# Antibody side chains at the surface of a Pseudomonas DUF2513 protein

The target is a DUF2513 domain-containing protein from Pseudomonas.

Target sequence: MKRDKELALRMLQVVQENADTEGMDLAHLRGALPGRHGVWTAEMIYHLGLLVEAGYLSKKAATDIDPTTVQLTWAGHDLIEQLMK

Starting antibody Fv, with each chain numbered sequentially: VH: DVQLQESGPSLVKPSQTLSLTCSVTGDSITSTYWSWIRKFPGNRLEYMGYVEVDGSAYYNPSLKSRISITRDTSKNQYYLDLNSVTTEDTATYYCANGQGDYWGQGTLVTVSA VL: DIVLTQSPATLSVTPGNSVSLSCRASQSIDSALHWYQQKSHESPRLLIKYSRKRGSGIPSRFRGRGRGTRFRLSINSVETEDFGMYFCQQSDNQHSTFGGGTKLEIK

Backbone model:
Amino acid sequence: MKRDKELALRMLQVVQENADTEGMDLAHLRGALPGRHGVWTAEMIYHLGLLVEAGYLSKKAATDIDPTTVQLTWAGHDLIEQLMK
Amino acid sequence: DVQLQESGPSLVKPSQTLSLTCSVTGDSITSTYWSWIRKFPGNRLEYMGYVEVDGSAYYNPSLKSRISITRDTSKNQYYLDLNSVTTEDTATYYCANGQGDYWGQGTLVTVSA
Amino acid sequence: DIVLTQSPATLSVTPGNSVSLSCRASQSIDSALHWYQQKSHESPRLLIKYSRKRGSGIPSRFRGRGRGTRFRLSINSVETEDFGMYFCQQSDNQHSTFGGGTKLEIK
């Protein structure tokens, strides 16, 4: 799979616009991206993985009480600014 | 400031097609997906389906092939067609944006001979 | 279909007291559960999206929690404007469904 900078930017922007201090639920992130609801495509999974591994998003695993969340890191904010140049 | 408004007939005879229009202002119909929901007597809500940003539609399986949801991006409107109606289709029909933040006021459609 | 079961069907409360409304899903929907209020002759109003996120302009006395199959909506210190119907909705797949509703009424 090839890296898609437009999809990556869209994911980061959705998190920037929707996360609070506790982050953004993965179900909410899926719902805020276009396309078939409830379905994570292989391309979406791949790009989410790249952004987390590279440190642009942090991921907090689900507990019994809380869903899995992602949060925009400082580096993630910087990448949004860089990609929008 | 997004606003939605349903329009169409309030009375439809059995076996006819119920056709409704949702007019959207304050947002482009291509910005997100748009839904039809109905409320039966007795406070039961049913999600009927939606039209996606690419114009494809998804329908409640219980309505099978008798439902159609389409749009006209030049008019910023989307439509519900429900074929072969019976008295059981009597309900208040709502249009809403996909996020559920904005709803029309609803329109009561009575199916009666 | 994902079935949402709301309980109780009717909840009587004196203003100032707190209540909790239940929604149970027939299969896991993660956090894709939303709460709506509907008063007589009005359209539904989004209260909570994705289990715990308040909608725009929603008072902090409304709080949601839950994940998977069990969800709750809490209303702290119920006010007279809070009486009406409450519905849960899931959006975990393209075939969204609603619960049967809980009527919140004055005791």

All structures and binding effects here are computed, not measured, and may be mistaken.

## Design 1

Heavy tyrosine 33 goes to asparagine, with light serine 31 to isoleucine, alanine 32 to phenylalanine and tyrosine 50 to glycine. What these replacements produce is far weaker predicted binding.

In the parent, heavy Tyr33 rests against target His37, light Tyr50 covers target Ala27 and His28, and light Ser31 hydrogen-bonds to target Asp25. The variant has no reliable placement, but losing both rings and the serine hydroxyl plausibly removes too much support. The starting design remains the parent.

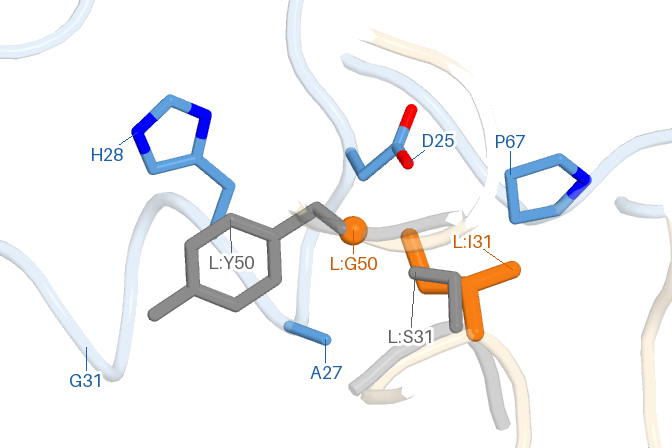
Light serine 31 to isoleucine and tyrosine 50 to glycine, overlaid on the parent's pose near target Asp25, Ala27 and His28, with old side chains gray, new ones orange and target residues blue. Dashes in these pictures mark polar contacts in a single prediction; the text counts only contacts that most of the models share.

## Design 2

Heavy glutamate 52 goes to arginine and tyrosine 58 to phenylalanine, with light arginine 52 to proline and lysine 53 to arginine. This variant is predicted to leave the antibody much less able to bind.

The parent's light Arg52 forms salt bridges with target Glu22 and Asp25, which proline cannot make. Arginine also reverses the charge of heavy Glu52, a hydrogen-bond partner of target His37. Either could matter, but the complex is too uncertain to say.

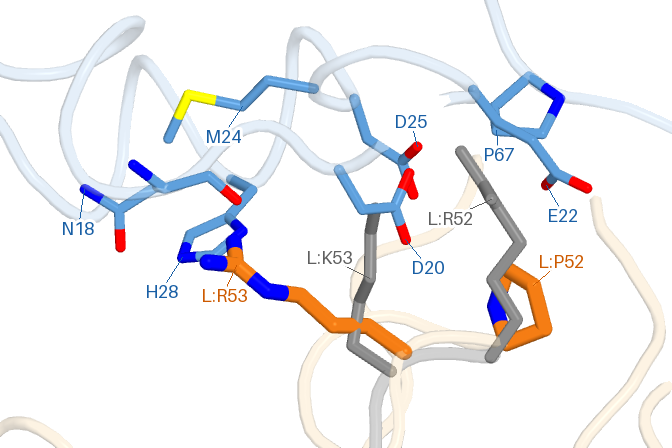
Light lysine 53 to arginine and arginine 52 to proline, overlaid on the parent's pose near target Asp20, Glu22 and Asp25.

## Design 3

Heavy glutamate 52 goes to threonine and light arginine 52 to lysine. In simulations, this variant is predicted to bind less favorably than the parent.

The shorter heavy Thr52 loses the hydrogen bond to target His37. Light Lys52 pairs with target Asp66 instead of Glu22 and Asp25, so keeping a charge does not guarantee keeping its partners. A new salt bridge from light Asp92 to target Arg30 apparently fails to compensate.

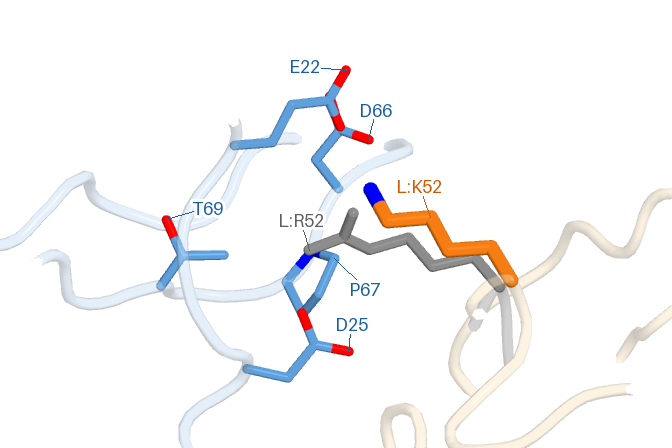
Light arginine 52 to lysine, with target Glu22, Asp25 and Asp66.

## Design 4

For heavy tyrosine 33 to tryptophan with light serine 31 to threonine, the model expects binding to rise.

Both replacements preserve the old contacts while adding bulk. Heavy Trp33 still lies against target His37, and light Thr31 still hydrogen-bonds to target Asp25 and touches Pro67. Nearby, heavy Tyr50 gains hydrogen bonds to the backbone of target Gly35 and His37, and heavy Glu52 meets target Pro34. A closer fit to this loop may outweigh the loss of light-chain salt bridges to target Asp20 and Glu22. This design becomes the parent.

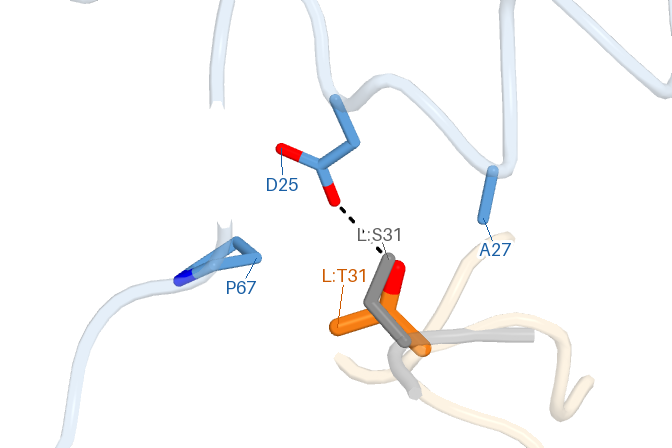
Light serine 31 to threonine, with target Asp25, Ala27 and Pro67.

## Design 5

Heavy tryptophan 33 goes to aspartate and tyrosine 50 to arginine, with light tyrosine 50 to phenylalanine and arginine 52 to methionine. The predicted result is much weaker binding.

The aromatic rings around target His37 give way to charged groups, and methionine cannot continue light Arg52's salt bridge to target Asp25. No dependable pose emerges, perhaps because both chains lose their hold at once.

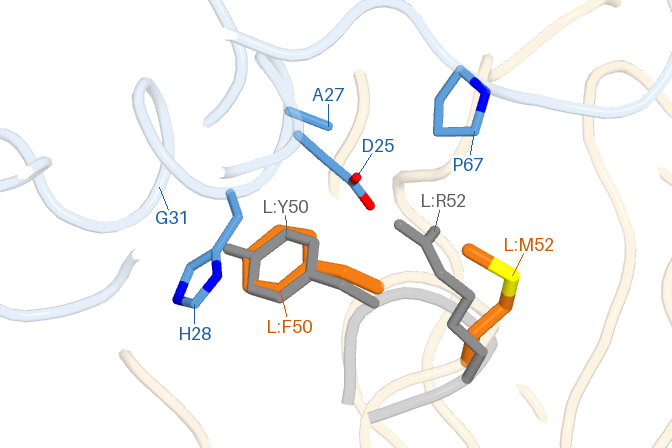
Light tyrosine 50 to phenylalanine and arginine 52 to methionine, with target Asp25, Ala27 and His28.

## Design 6

Light lysine 53 to tyrosine with light glutamine 94 to glutamate is expected to leave the antibody less able to bind.

Locally, both look productive. Light Tyr53 trades lysine's hydrogen bond to target His28 for packing on that residue and hydrogen bonds to target Gly23 and Asp25. Light Glu94 adds a salt bridge to target Arg36. However, heavy Glu52 lets go of target His37, and light Asp92 of target Arg30. Gains at the replaced positions may be paid for elsewhere.

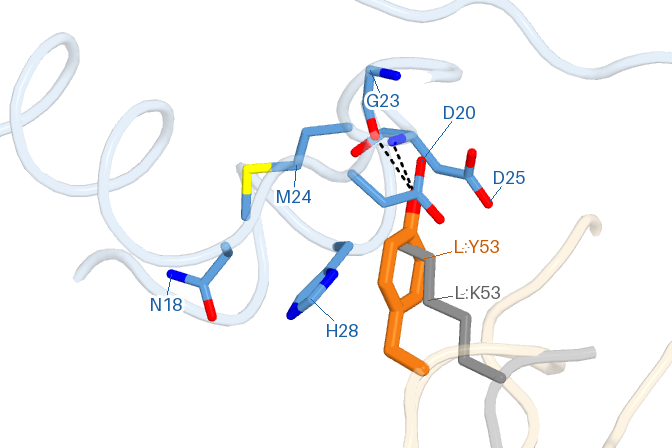
Light lysine 53 to tyrosine, with target Gly23, Asp25 and His28.

## Design 7

Heavy tyrosine 50 goes to histidine and light tyrosine 50 to phenylalanine. The modelled complex is far less favorable than the parent's.

Light Phe50 still covers target Ala27 and His28. Heavy His50, however, only grazes target His37 and loses tyrosine's hydrogen bonds to the loop backbone, while heavy Glu52 slips off target Pro34 and Gly35. The heavy replacement is the likelier cause, since histidine lacks tyrosine's reach, though neither is tested alone.

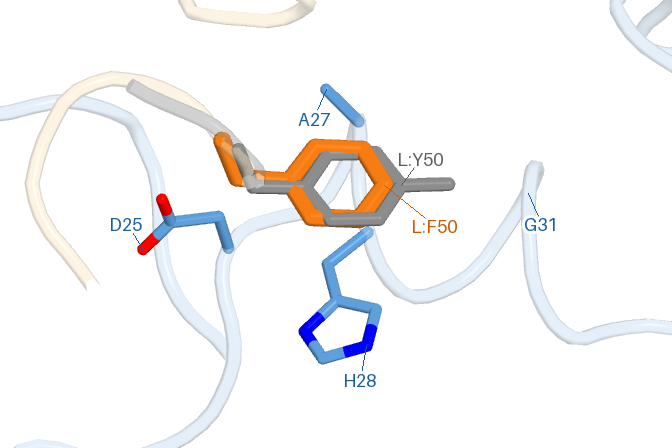
Light tyrosine 50 to phenylalanine, with target Ala27 and His28.

## Design 8

For heavy tyrosine 50 to asparagine, with light threonine 31 to isoleucine, alanine 32 to serine and aspartate 92 to tyrosine, the model expects binding to fall sharply.

Heavy Asn50 makes no lasting contact, and heavy Glu52 again loses its hold on target Pro34 and Gly35. Light Ile31 packs against target Asp25 but has no hydroxyl to bond with it, and light Tyr92 gives up the salt bridge to target Arg30. Added nonpolar surface seems a poor substitute for these polar links.

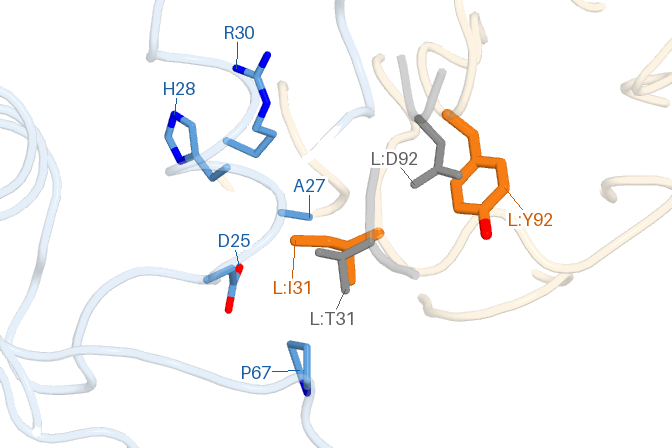
Light threonine 31 to isoleucine and aspartate 92 to tyrosine, with target Asp25, Arg30 and Pro67.

## Design 9

Heavy tryptophan 33 goes back to tyrosine and glutamate 52 to aspartate, with light serine 51 to alanine and aspartate 92 to tyrosine. Together they produce weaker predicted binding.

Heavy Tyr33 still meets target His37. Heavy Asp52, one carbon shorter than glutamate, bonds to the backbone of target Gly35 but misses Pro34 and His37, and heavy Tyr50 loses its own bond to Gly35. Reach may therefore matter as well as charge. Light Tyr92 again forfeits the pairing with target Arg30, while light position 51 stays clear of the target.

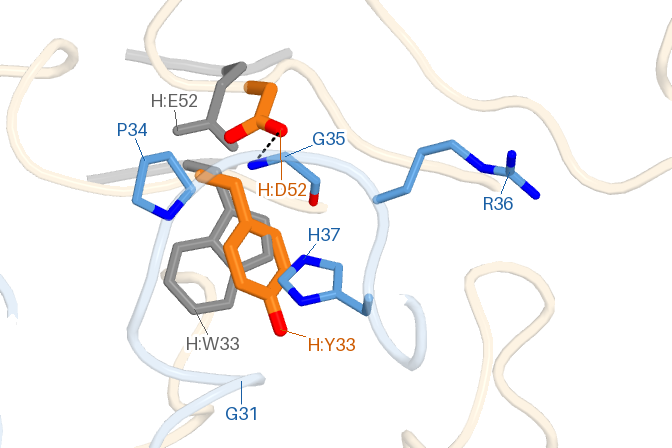
Heavy glutamate 52 to aspartate and tryptophan 33 to tyrosine, with target Pro34, Gly35 and His37.

## Design 10

Light aspartate 30 to leucine with light serine 91 to methionine is expected to leave the antibody far less able to bind.

In the parent, light Asp30 only brushes target Ala27 and Pro67, and light Ser91 brushes target Gly38. Such faint contacts do not explain why the variant cannot be placed with confidence. The larger, nonpolar side chains might crowd the interface or disturb the antibody's loops.

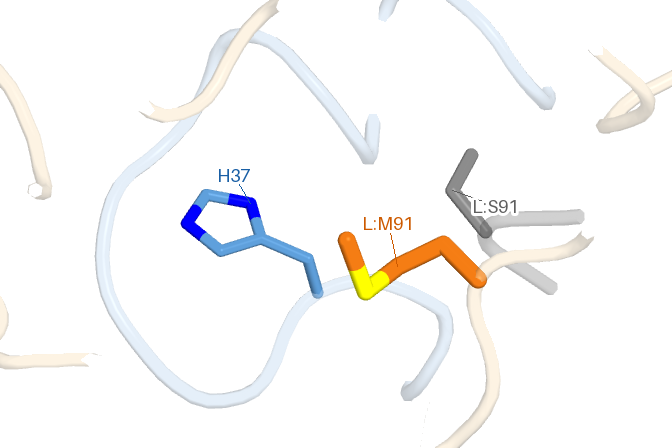
Light serine 91 to methionine, with target His37.

## Design 11

Heavy glutamate 52 goes to histidine and light glutamine 94 to glutamate. In simulations of the complex, predicted binding is less favorable than the parent's.

Light Glu94 again pairs with target Arg36 and adds a backbone hydrogen bond to target His37. Heavy His52 behaves much as aspartate does: it bonds to target Gly35 and leaves Pro34 and His37, while heavy Tyr50 loses its bond to Gly35. The repetition suggests that glutamate fits this loop better.

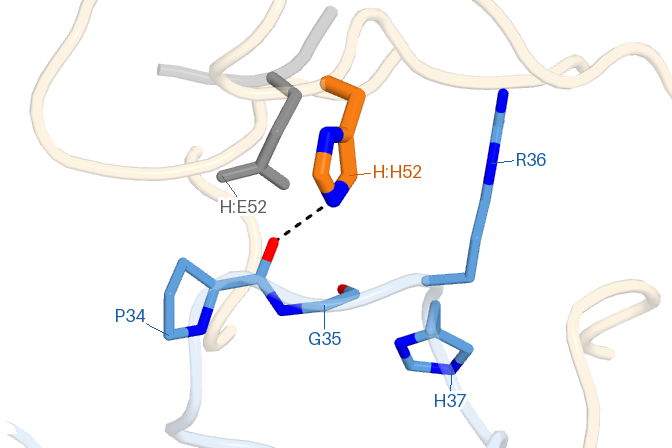
Heavy glutamate 52 to histidine, with target Pro34, Gly35 and His37.

## Design 12

For heavy tyrosine 50 to leucine, with light tyrosine 50 to phenylalanine, arginine 52 to alanine and aspartate 92 to threonine, the model expects a steep fall in binding.

Heavy Leu50 has no hydroxyl to offer the backbone of target Gly35 and His37, and light Ala52 and Thr92 have no charge for target Asp25 and Arg30. With no trustworthy structure, these likely losses cannot be weighed separately.

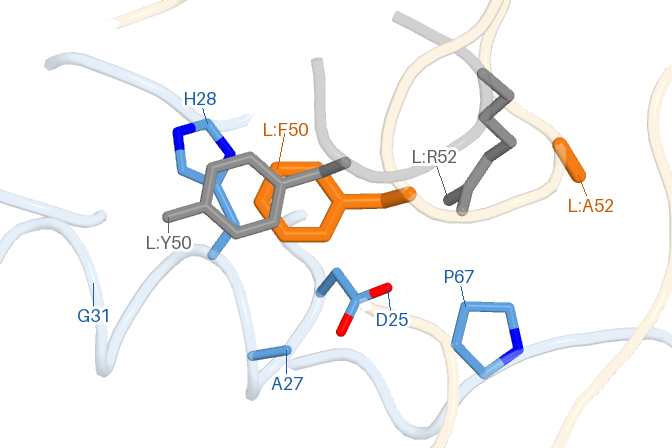
Light tyrosine 50 to phenylalanine and arginine 52 to alanine, with target Asp25, Ala27 and His28.

## Design 13

What light aspartate 30 to serine and light lysine 53 to arginine produce is weaker predicted binding.

Light Arg53 gains a salt bridge to target Asp20 and lies against His28, but loses lysine's hydrogen bond to that histidine. Light Ser30 remains marginal, and light Asp92 parts from target Arg30. This mixed exchange points to no clear cause.

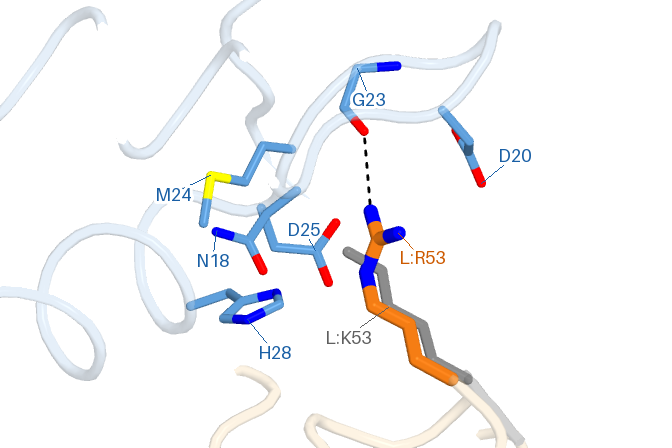
Light lysine 53 to arginine, with target Asp20 and His28.

## Design 14

Heavy glutamine 99 to leucine with light glutamine 94 to proline is predicted to leave the antibody better able to bind.

Where light Gln94 packs against target Arg36, Pro94 hydrogen-bonds to it through its own backbone. Proline restricts backbone motion and may hold CDR-L3, the third light-chain binding loop, in a suitable shape. Heavy position 99 makes no consistent contact before or after, so any contribution is probably indirect.

Heavy Val53 now meets target Pro34, although heavy Glu52 loses some packing. Light Asp92 loses its salt bridge to target Arg30, which thus appears dispensable. This design becomes the parent.

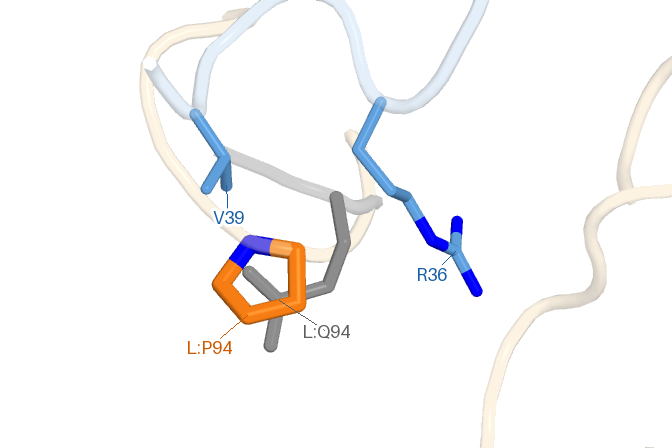
Light glutamine 94 to proline, with target Arg36 and Val39.

## Design 15

In the light chain, lysine 49 goes to isoleucine, aspartate 92 to asparagine, asparagine 93 to threonine and serine 96 to threonine. In simulations, this variant is predicted to bind more favorably than the parent.

Light Thr96, a methyl group larger than serine, now packs against target His37. Light Ile49 just reaches target His28, and positions 92 and 93 remain peripheral. Elsewhere on the light chain, Asp30 settles against target Ala27, Pro94 against target Arg36, and Arg67 bonds to the backbone of target Asp64. Heavy Glu52 loses its bond to target His37, so that bond is evidently not essential.

Several small improvements in fit may be adding up, though no replacement can be credited alone. All four pass into the new parent.

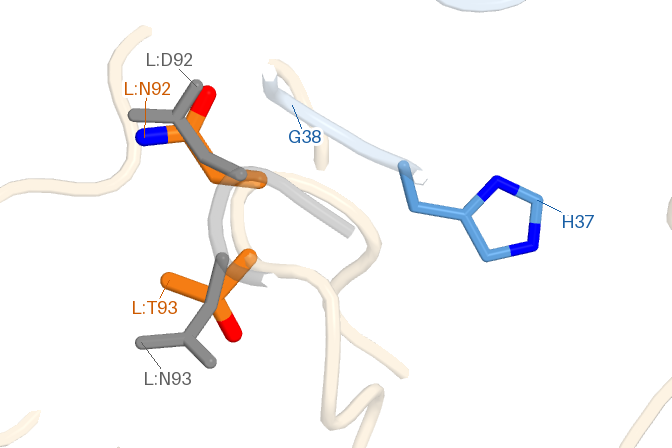
Light aspartate 92 to asparagine and asparagine 93 to threonine, with target His37 and Gly38.

## Design 16

For heavy tyrosine 50 to serine with light tyrosine 50 to isoleucine, the model expects binding to drop greatly.

Heavy Ser50 keeps a hydroxyl but loses the hydrogen bonds to the backbone of target Gly35 and His37, presumably because it is too short. Light Ile50 fails to continue tyrosine's packing on target Ala27 and His28. The pose shifts, and new contacts from heavy Trp33 to target Gly31 and heavy Leu99 to target His28 do not appear to make up the loss.

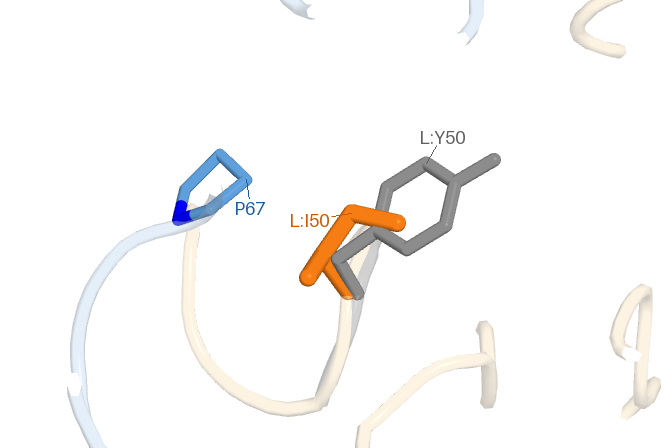
Light tyrosine 50 to isoleucine, with the parent overlaid on the new pose near target Pro67.

## Design 17

In the light chain, alanine 32 goes to proline, isoleucine 49 to phenylalanine, asparagine 92 to serine and threonine 93 to serine. The predicted result is weaker binding.

Light Pro32 and Phe49 turn glancing contacts with target Ala27 and His28 into real packing, while the serines remain peripheral. Yet light Asp30 leaves target Ala27, and light Lys53 and Arg67 lose hydrogen bonds to the backbone of target Asn18 and Asp64. The added bulk may displace useful neighbors, and the parent is kept.

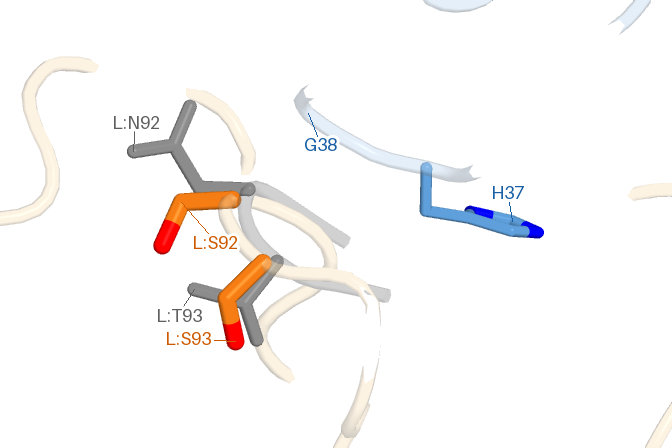
Light threonine 93 to serine and asparagine 92 to serine, with target His37 and Gly38.

## What the predictions favor

Design 15 is the best overall, with a confidently modelled interface and far better predicted binding than the start. It carries heavy Trp33 and Leu99, and light Thr31, Ile49, Asn92, Thr93, Pro94 and Thr96.

Final sequence: VH: DVQLQESGPSLVKPSQTLSLTCSVTGDSITSTWWSWIRKFPGNRLEYMGYVEVDGSAYYNPSLKSRISITRDTSKNQYYLDLNSVTTEDTATYYCANGLGDYWGQGTLVTVSA VL: DIVLTQSPATLSVTPGNSVSLSCRASQSIDTALHWYQQKSHESPRLLIIYSRKRGSGIPSRFRGRGRGTRFRLSINSVETEDFGMYFCQQSNTPHTTFGGGTKLEIK

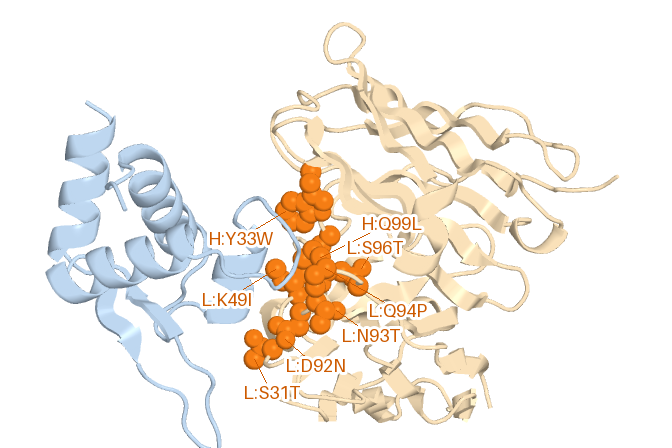
The final complex, with the target pale blue, the antibody pale orange and side chains that differ from the start as orange spheres.

At the target loop from Pro34 to Val39, the predictions favor surrounding His37 with aromatic rings at heavy 33 and 50 and a small threonine at light 96. Heavy Tyr50 supplies both a ring and a hydroxyl that reaches the loop backbone. Heavy Glu52 and Val53 cover target Pro34, while heavy Tyr58 and light Pro94 meet target Arg36.

Around target Asp25, Ala27 and His28, they favor a small hydroxyl side chain at light 31, tyrosine at light 50, arginine at light 52 and lysine at light 53. Light Arg67, in the framework, extends the interface along target Thr63 to Pro67.

They disfavor replacing either Tyr50, heavy Glu52, or light Arg52 or Lys53, and adding bulky nonpolar groups at light 30 and 91, although all these replacements come in combinations. An extra salt bridge or packing contact is not enough in itself: the favored designs make modest additions while keeping the aromatic contacts and the bonds to target Asp25.